Biochemist: The target is the phage tail assembly chaperone protein, TAC, from Bacillota.

Target sequence: MRYTEFKVGDNEYKLRLAANEMVNIEKKIGANILDIFMKEGQIPTMEELLMVLHGSLQKFQHNITLADTYDIYDEYVDDGGTFEDLIEVIIDVFEVSGFFKKEDLEEGKKKLEESQKKKSK

Starting minibinder sequence: SNMRILVMLLTAFYFKVQRELDNQGDKARIVRMRNKVERMAKKGDDKKGLKAMEDIVVYMYEALARQAAQ

The predicted pose of the binder on its target:
């Protein structure tokens, strides 16, 4: 089964965004779930990102509420995690959940890395 | 399709840079450069979008390097 591992404190969560959770999230935001990254002039809000994390916890964990998800995020930050680190986790969740191919994600990571190497220095 | 992945990856790096940079002029320019990437991606202009993406990545890295050299 495909999932993203997400370690927070002593817990190892398995993240996968199942179809029912995709539909639930899209109903709440009124848009395609990937549009949280593509809204003109906007970046994902904390609410949007944590809503996706909450949905990603549902397939393999039992009875994790949105409030529990906020506590998990707070613990992640206590471990040294950042909001930006969570964005990278969610991108991996999208890949394992079937939004795009692993090869395409790896190609994108390589292109971004290559752009960093094109520095004038 | 690959453009959507690059925009998502850029977003993570963009947040890290905006958190770390102190220079307000650099931060404001990075916002404008991100808006250009978004416009090109929305239009589906992959060639211009990729160029805009490379430009902002280079600029963000150079801005961090200048700050670290202070």

Structural biologist: The structures and binding outcomes here are all predictions, with no experimental measurements behind them.

Biochemist: Evaluate R34G in the binder: better, worse, or equivalent?

Structural biologist: A worse binder, by prediction. R34, on helix 2, only grazes target F37, Q42 and I43, yet with glycine the binder cannot be placed reliably. Such light contacts explain little, though glycine may destabilise the helix.

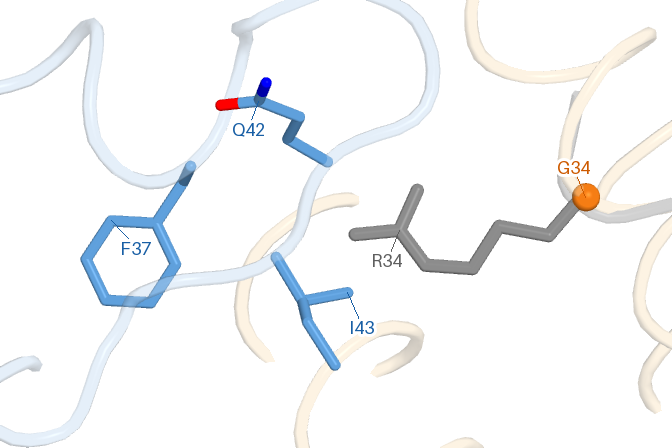
R34G is overlaid on the earlier pose, with the old side chain gray, the new residue orange, and target F37, Q42 and I43 blue. In every panel, a dashed line is a polar contact in that particular model; the text goes by what most predictions agree on, which may be fewer bonds.

Biochemist: Is R39F expected to enhance or reduce affinity?

Structural biologist: It is expected to do neither. R39, also on helix 2, brushes target E40, and phenylalanine finds no lasting contact, so there seems little to lose or gain.

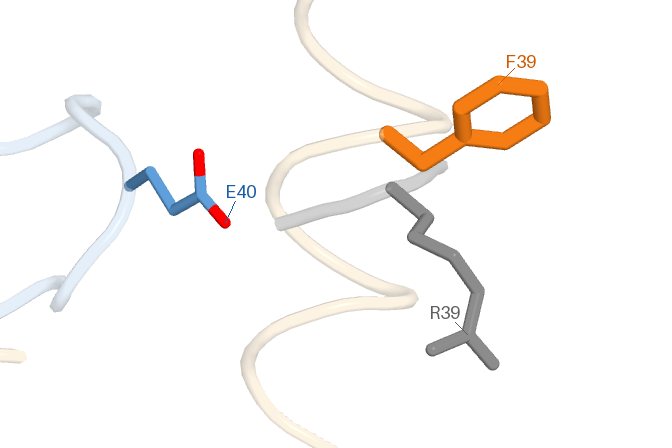
R39F is shown beside target E40.

Biochemist: Characterise the effect of V58L on binding.

Structural biologist: Neutral: predicted binding is unaltered. Either side chain rests against target K119 from helix 3, so the longer one appears to do the same job. Binder T11 picks up target P44 without evident benefit.

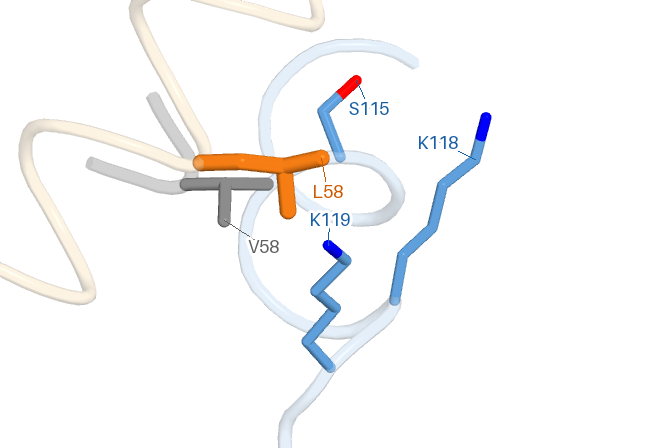
V58L is shown with target S115, K118 and K119.

Biochemist: Does K16E make a better, worse, or equivalent binder?

Structural biologist: A worse one, as modelled. K16, on helix 1, lies against target E84 and forms salt bridges with D85 and E88. The glutamate candidate has no dependable bound arrangement, probably because it presents a negative charge to that acidic patch.

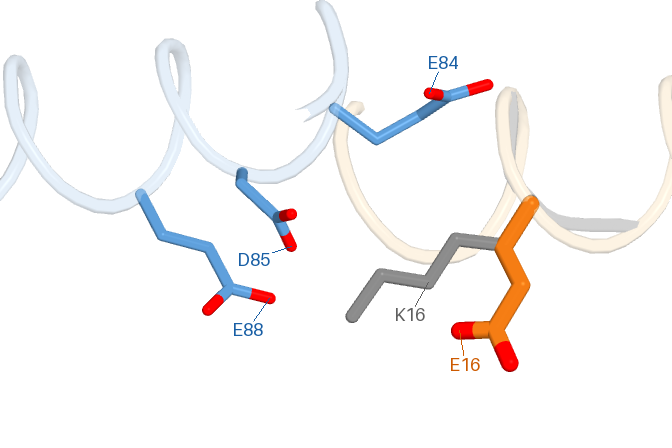
K16E is shown with target E84, D85 and E88.

Biochemist: Should we expect F15G to raise or lower affinity?

Structural biologist: It is expected to lower it greatly. F15, on helix 1, nestles against target I43, F83, E84 and I87, a mostly hydrophobic surface. With glycine, the binder's placement becomes uncertain. Removing the side chain likely uncovers that surface and may loosen the helix too.

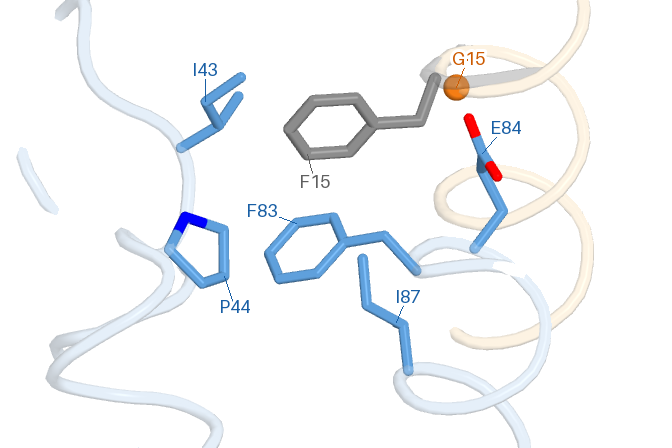
F15G is overlaid on the earlier pose, with target I43, P44, F83, E84 and I87.

Biochemist: How would you characterise V7W?

Structural biologist: Neutral: computed binding is about the same. V7, on helix 1, touches target M38. Tryptophan keeps that contact, leans on target F37 and hydrogen-bonds to its backbone. However, binder A12 loses target E88 and binder Y14 loses target I43, which may cancel the gain.

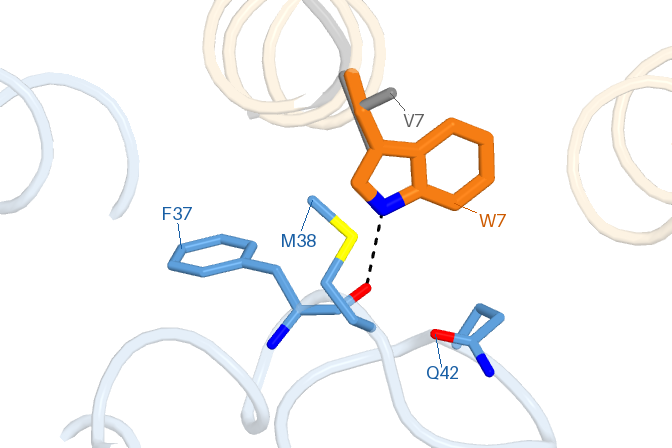
V7W is shown with target F37, M38 and Q42.

Biochemist: Evaluate V57S: better, worse, or equivalent?

Structural biologist: Equivalent, by prediction. V57, on helix 3, sits against target L112, S115 and Q116. Serine only skims them, while binder T11 gains target P44. The valine's packing apparently contributes little in this design.

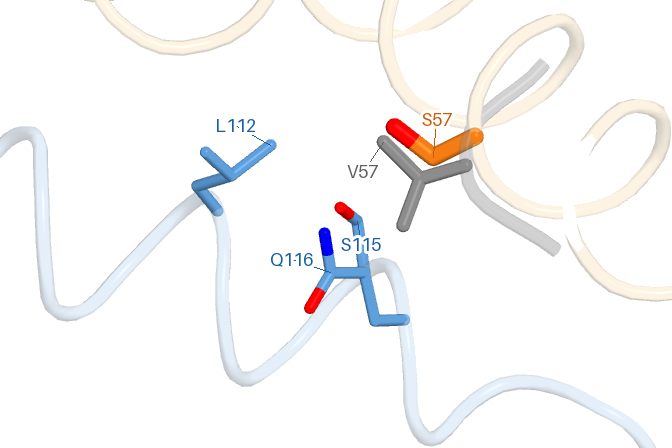
V57S is shown with target L112, S115 and Q116.

Biochemist: Is M8F expected to be affinity-enhancing or affinity-reducing?

Structural biologist: Expected to be reducing. M8, on helix 1, reaches into a hydrophobic pocket formed by target F37, I91, F94 and F100. The phenylalanine candidate has no convincing placement. Both residues are nonpolar, so shape is the likely cause: a flexible chain can fit where a rigid ring cannot. The start remains the best design so far.

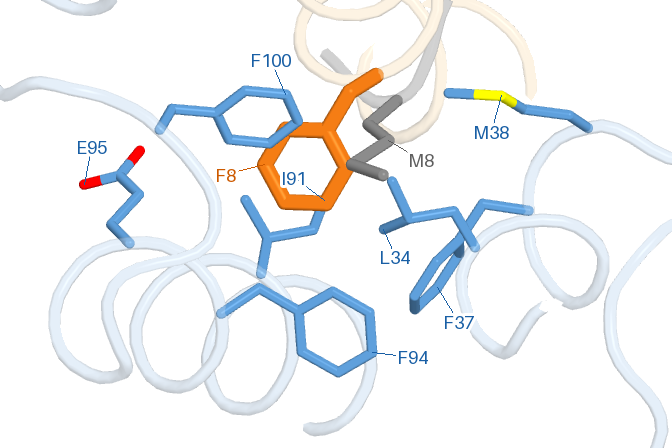
M8F is shown among target L34, F37, M38, I91, F94, E95 and F100.

Biochemist: Characterise the effect of Y61M.

Structural biologist: Strongly favourable: predicted binding improves greatly. Y61, on helix 3, hardly reaches target K119, whereas methionine settles against target Q116. Binder F13 also gains Q116, although binder Y14 loses target I43. A slimmer, flexible side chain may let this target helix sit more snugly against the binder. This candidate becomes the best design so far.

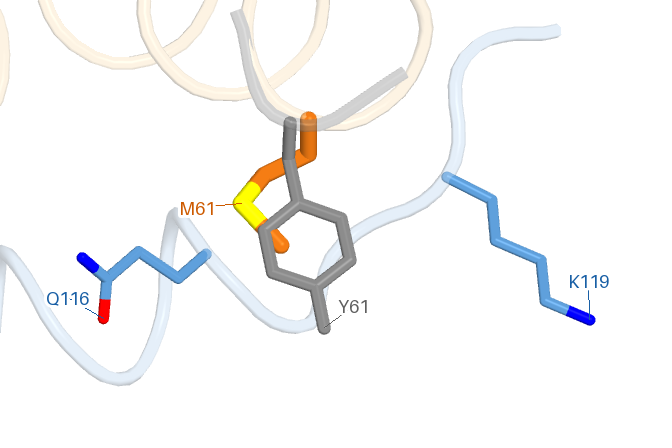
Y61M is shown with target Q116 and K119.

Biochemist: Evaluate L6M together with M61H: better, worse, or equivalent?

Structural biologist: Far worse, as computed. On helix 1, M6 keeps leucine's contacts with target G108 and K111 and adds L112. H61 still meets target Q116, but binder F13 no longer does. A polar ring at 61 may undo the methionine's fit, but the swaps come together, so neither can be blamed alone. L6 and M61 stay.

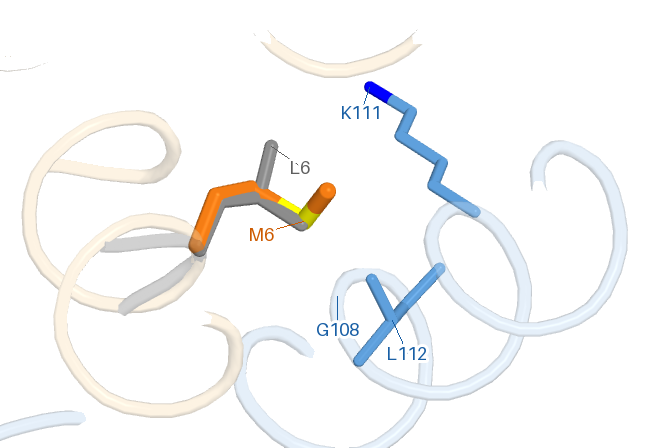
L6M is shown with target G108, K111 and L112.

Biochemist: Is L9Y expected to strengthen or weaken binding?

Structural biologist: It is expected to weaken it. From helix 1, both side chains contact target I91, L105, G108 and K109. Binder T11 gains target P44, but binder A12 and F15 lose target E88 and E84, respectively. The bulkier tyrosine may nudge the helix out of its seat.

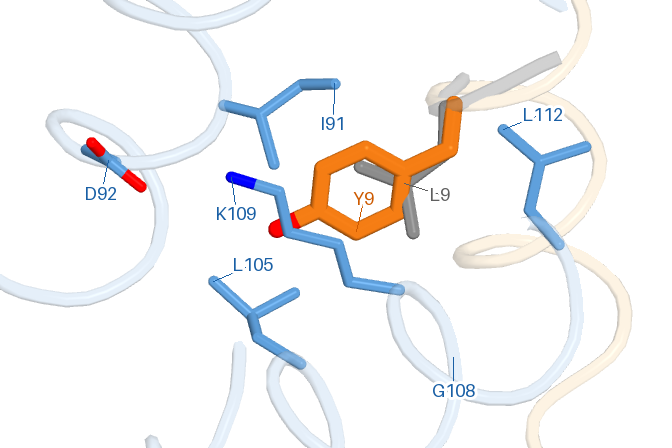
L9Y is shown with target I91, D92, L105, G108, K109 and L112.

Biochemist: What is the effect of F15L on binding?

Structural biologist: Favourable: modelled binding improves. Leucine keeps target I43, F83 and E84 and gives up I87. Elsewhere, binder R4 gains target M38, binder F13 gains target L112, and binder T11 hydrogen-bonds to the backbone of target Q42. Given the glycine result, this helix 1 position seems to need a hydrophobic side chain, with leucine perhaps allowing closer seating than the ring. F15L is carried forward with Y61M.

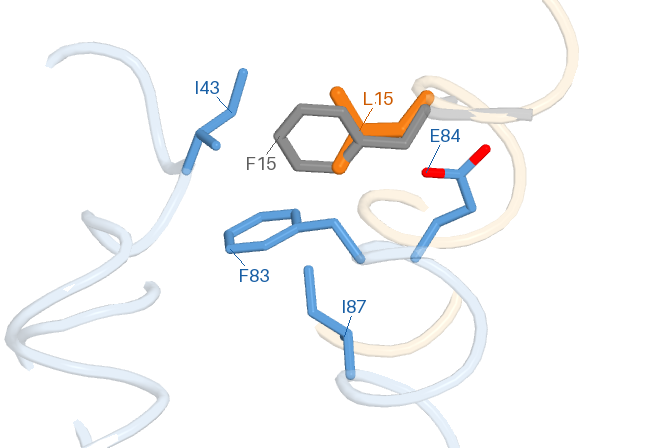
F15L is shown with target I43, F83, E84 and I87.

Biochemist: Are R4I and E38I together expected to enhance or reduce affinity?

Structural biologist: Expected to enhance it. On helix 1, R4 contacts target M38, while I4 covers both L34 and M38. On helix 2, E38 lies against target E40 and Q42 and hydrogen-bonds to the backbone of E40 and G41; I38 instead rests on target M38 and E40. Binder N35 and R39 gain contact with E40, and N35 bonds to the G41 backbone, while binder T11 and R34 lose their bonds to the backbone of Q42 and G41, respectively.

More nonpolar cover around target M38 may help, as may removing a negative charge beside target E40, but neither swap is tested alone. Both join the best design so far.

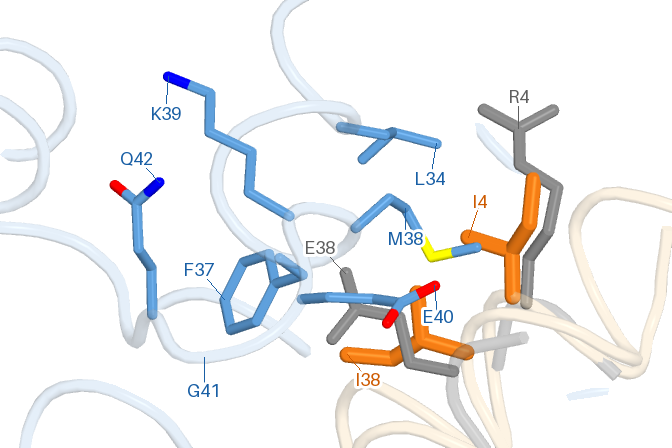
E38I and R4I are shown with target L34, F37, M38, K39, E40, G41 and Q42.

Biochemist: Characterise the effect of K42N.

Structural biologist: Neutral: predicted binding holds steady. Binder K42, on helix 2, leans on target M38 and hydrogen-bonds to its backbone. Asparagine loses the packing but keeps the bond, and binder I38 gains target K39, which may leave things in balance. K42 stays.

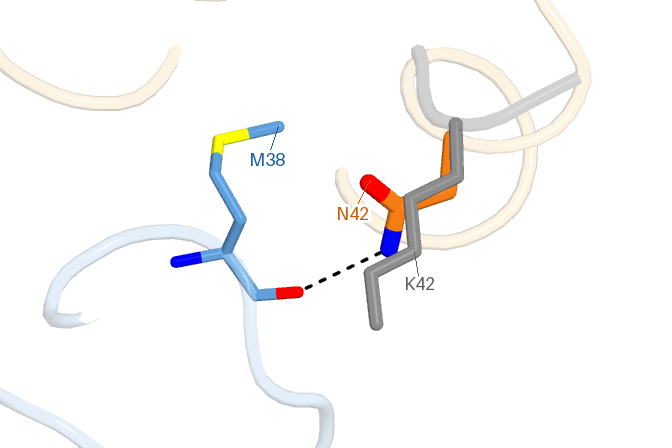
K42N is shown beside target M38.

Biochemist: Is the Q18M candidate better, worse, or equivalent?

Structural biologist: Equivalent, by prediction. Neither side chain at this helix 1 position touches the target consistently, which probably explains the indifference. Binder N2 loses target D104 at no apparent cost.

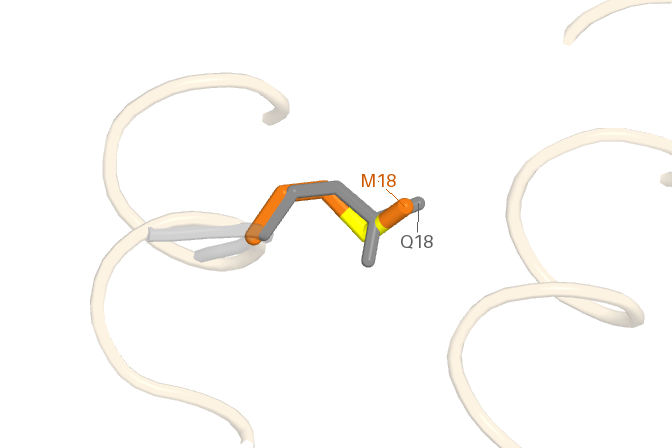
Q18M is shown with no target residue near enough to draw.

Biochemist: Would you expect K16R to raise or lower affinity?

Structural biologist: Neither is expected. In the best design so far, K16 only brushes target E84. Arginine presses against it and forms salt bridges with target D85 and E88, while binder V58 gains target K119. Exposed salt bridges may barely repay the cost of displacing water. Taken with K16E, this suggests that avoiding repulsion here matters more than adding charge pairs. K16 stays.

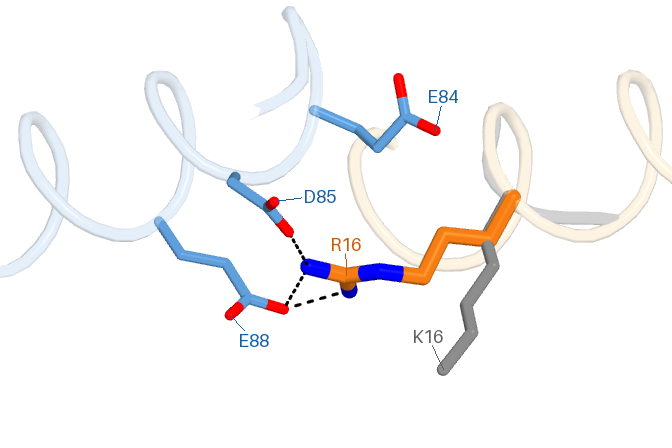
K16R is shown with target E84, D85 and E88.

Biochemist: How would you characterise V58T?

Structural biologist: Neutral: computed binding is essentially unchanged. V58, on helix 3, now lies against target K118 and S120, whereas threonine just grazes S115. Since leucine is also tolerated, these contacts near the target's end probably count for little. V58 stays.

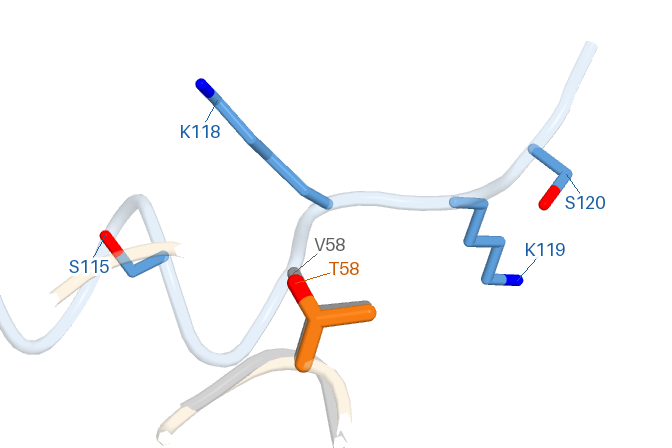
V58T is shown with target S115, K118, K119 and S120.

Biochemist: Which design ranks highest overall?

Structural biologist: The one carrying R4I, F15L, E38I and Y61M. It is predicted to bind far better than the start, and its interface is modelled with confidence.

Its sequence: SNMIILVMLLTAFYLKVQRELDNQGDKARIVRMRNKVIRMAKKGDDKKGLKAMEDIVVYMMEALARQAAQ

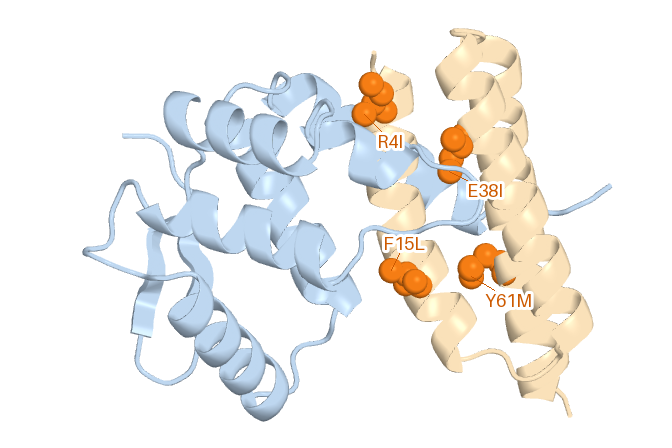
The final complex shows the target in pale blue and the binder in pale orange, with side chains that differ from the start as orange spheres.

Biochemist: What does this target want from a binder?

Structural biologist: The predictions favour a hydrophobic face on helix 1 with carefully sized side chains. That means flexible methionine at 8 for the pocket of target F37, I91, F94 and F100, leucine at 9 against target I91 and L105, and leucine at 15 against target I43 and F83. Around that core, they favour methionine at 61 beside target Q116 and, as a pair, isoleucines at 4 and 38 around target M38. Either lysine or arginine suits position 16, by the acidic patch.

Binder positions 7, 18, 39, 42, 57 and 58 tolerate the swaps tried without predicted gain, even when new contacts appear. The predictions argue against glycine at 15 or 34, glutamate at 16, phenylalanine at 8, tyrosine at 9, and the combination of methionine at 6 with histidine at 61.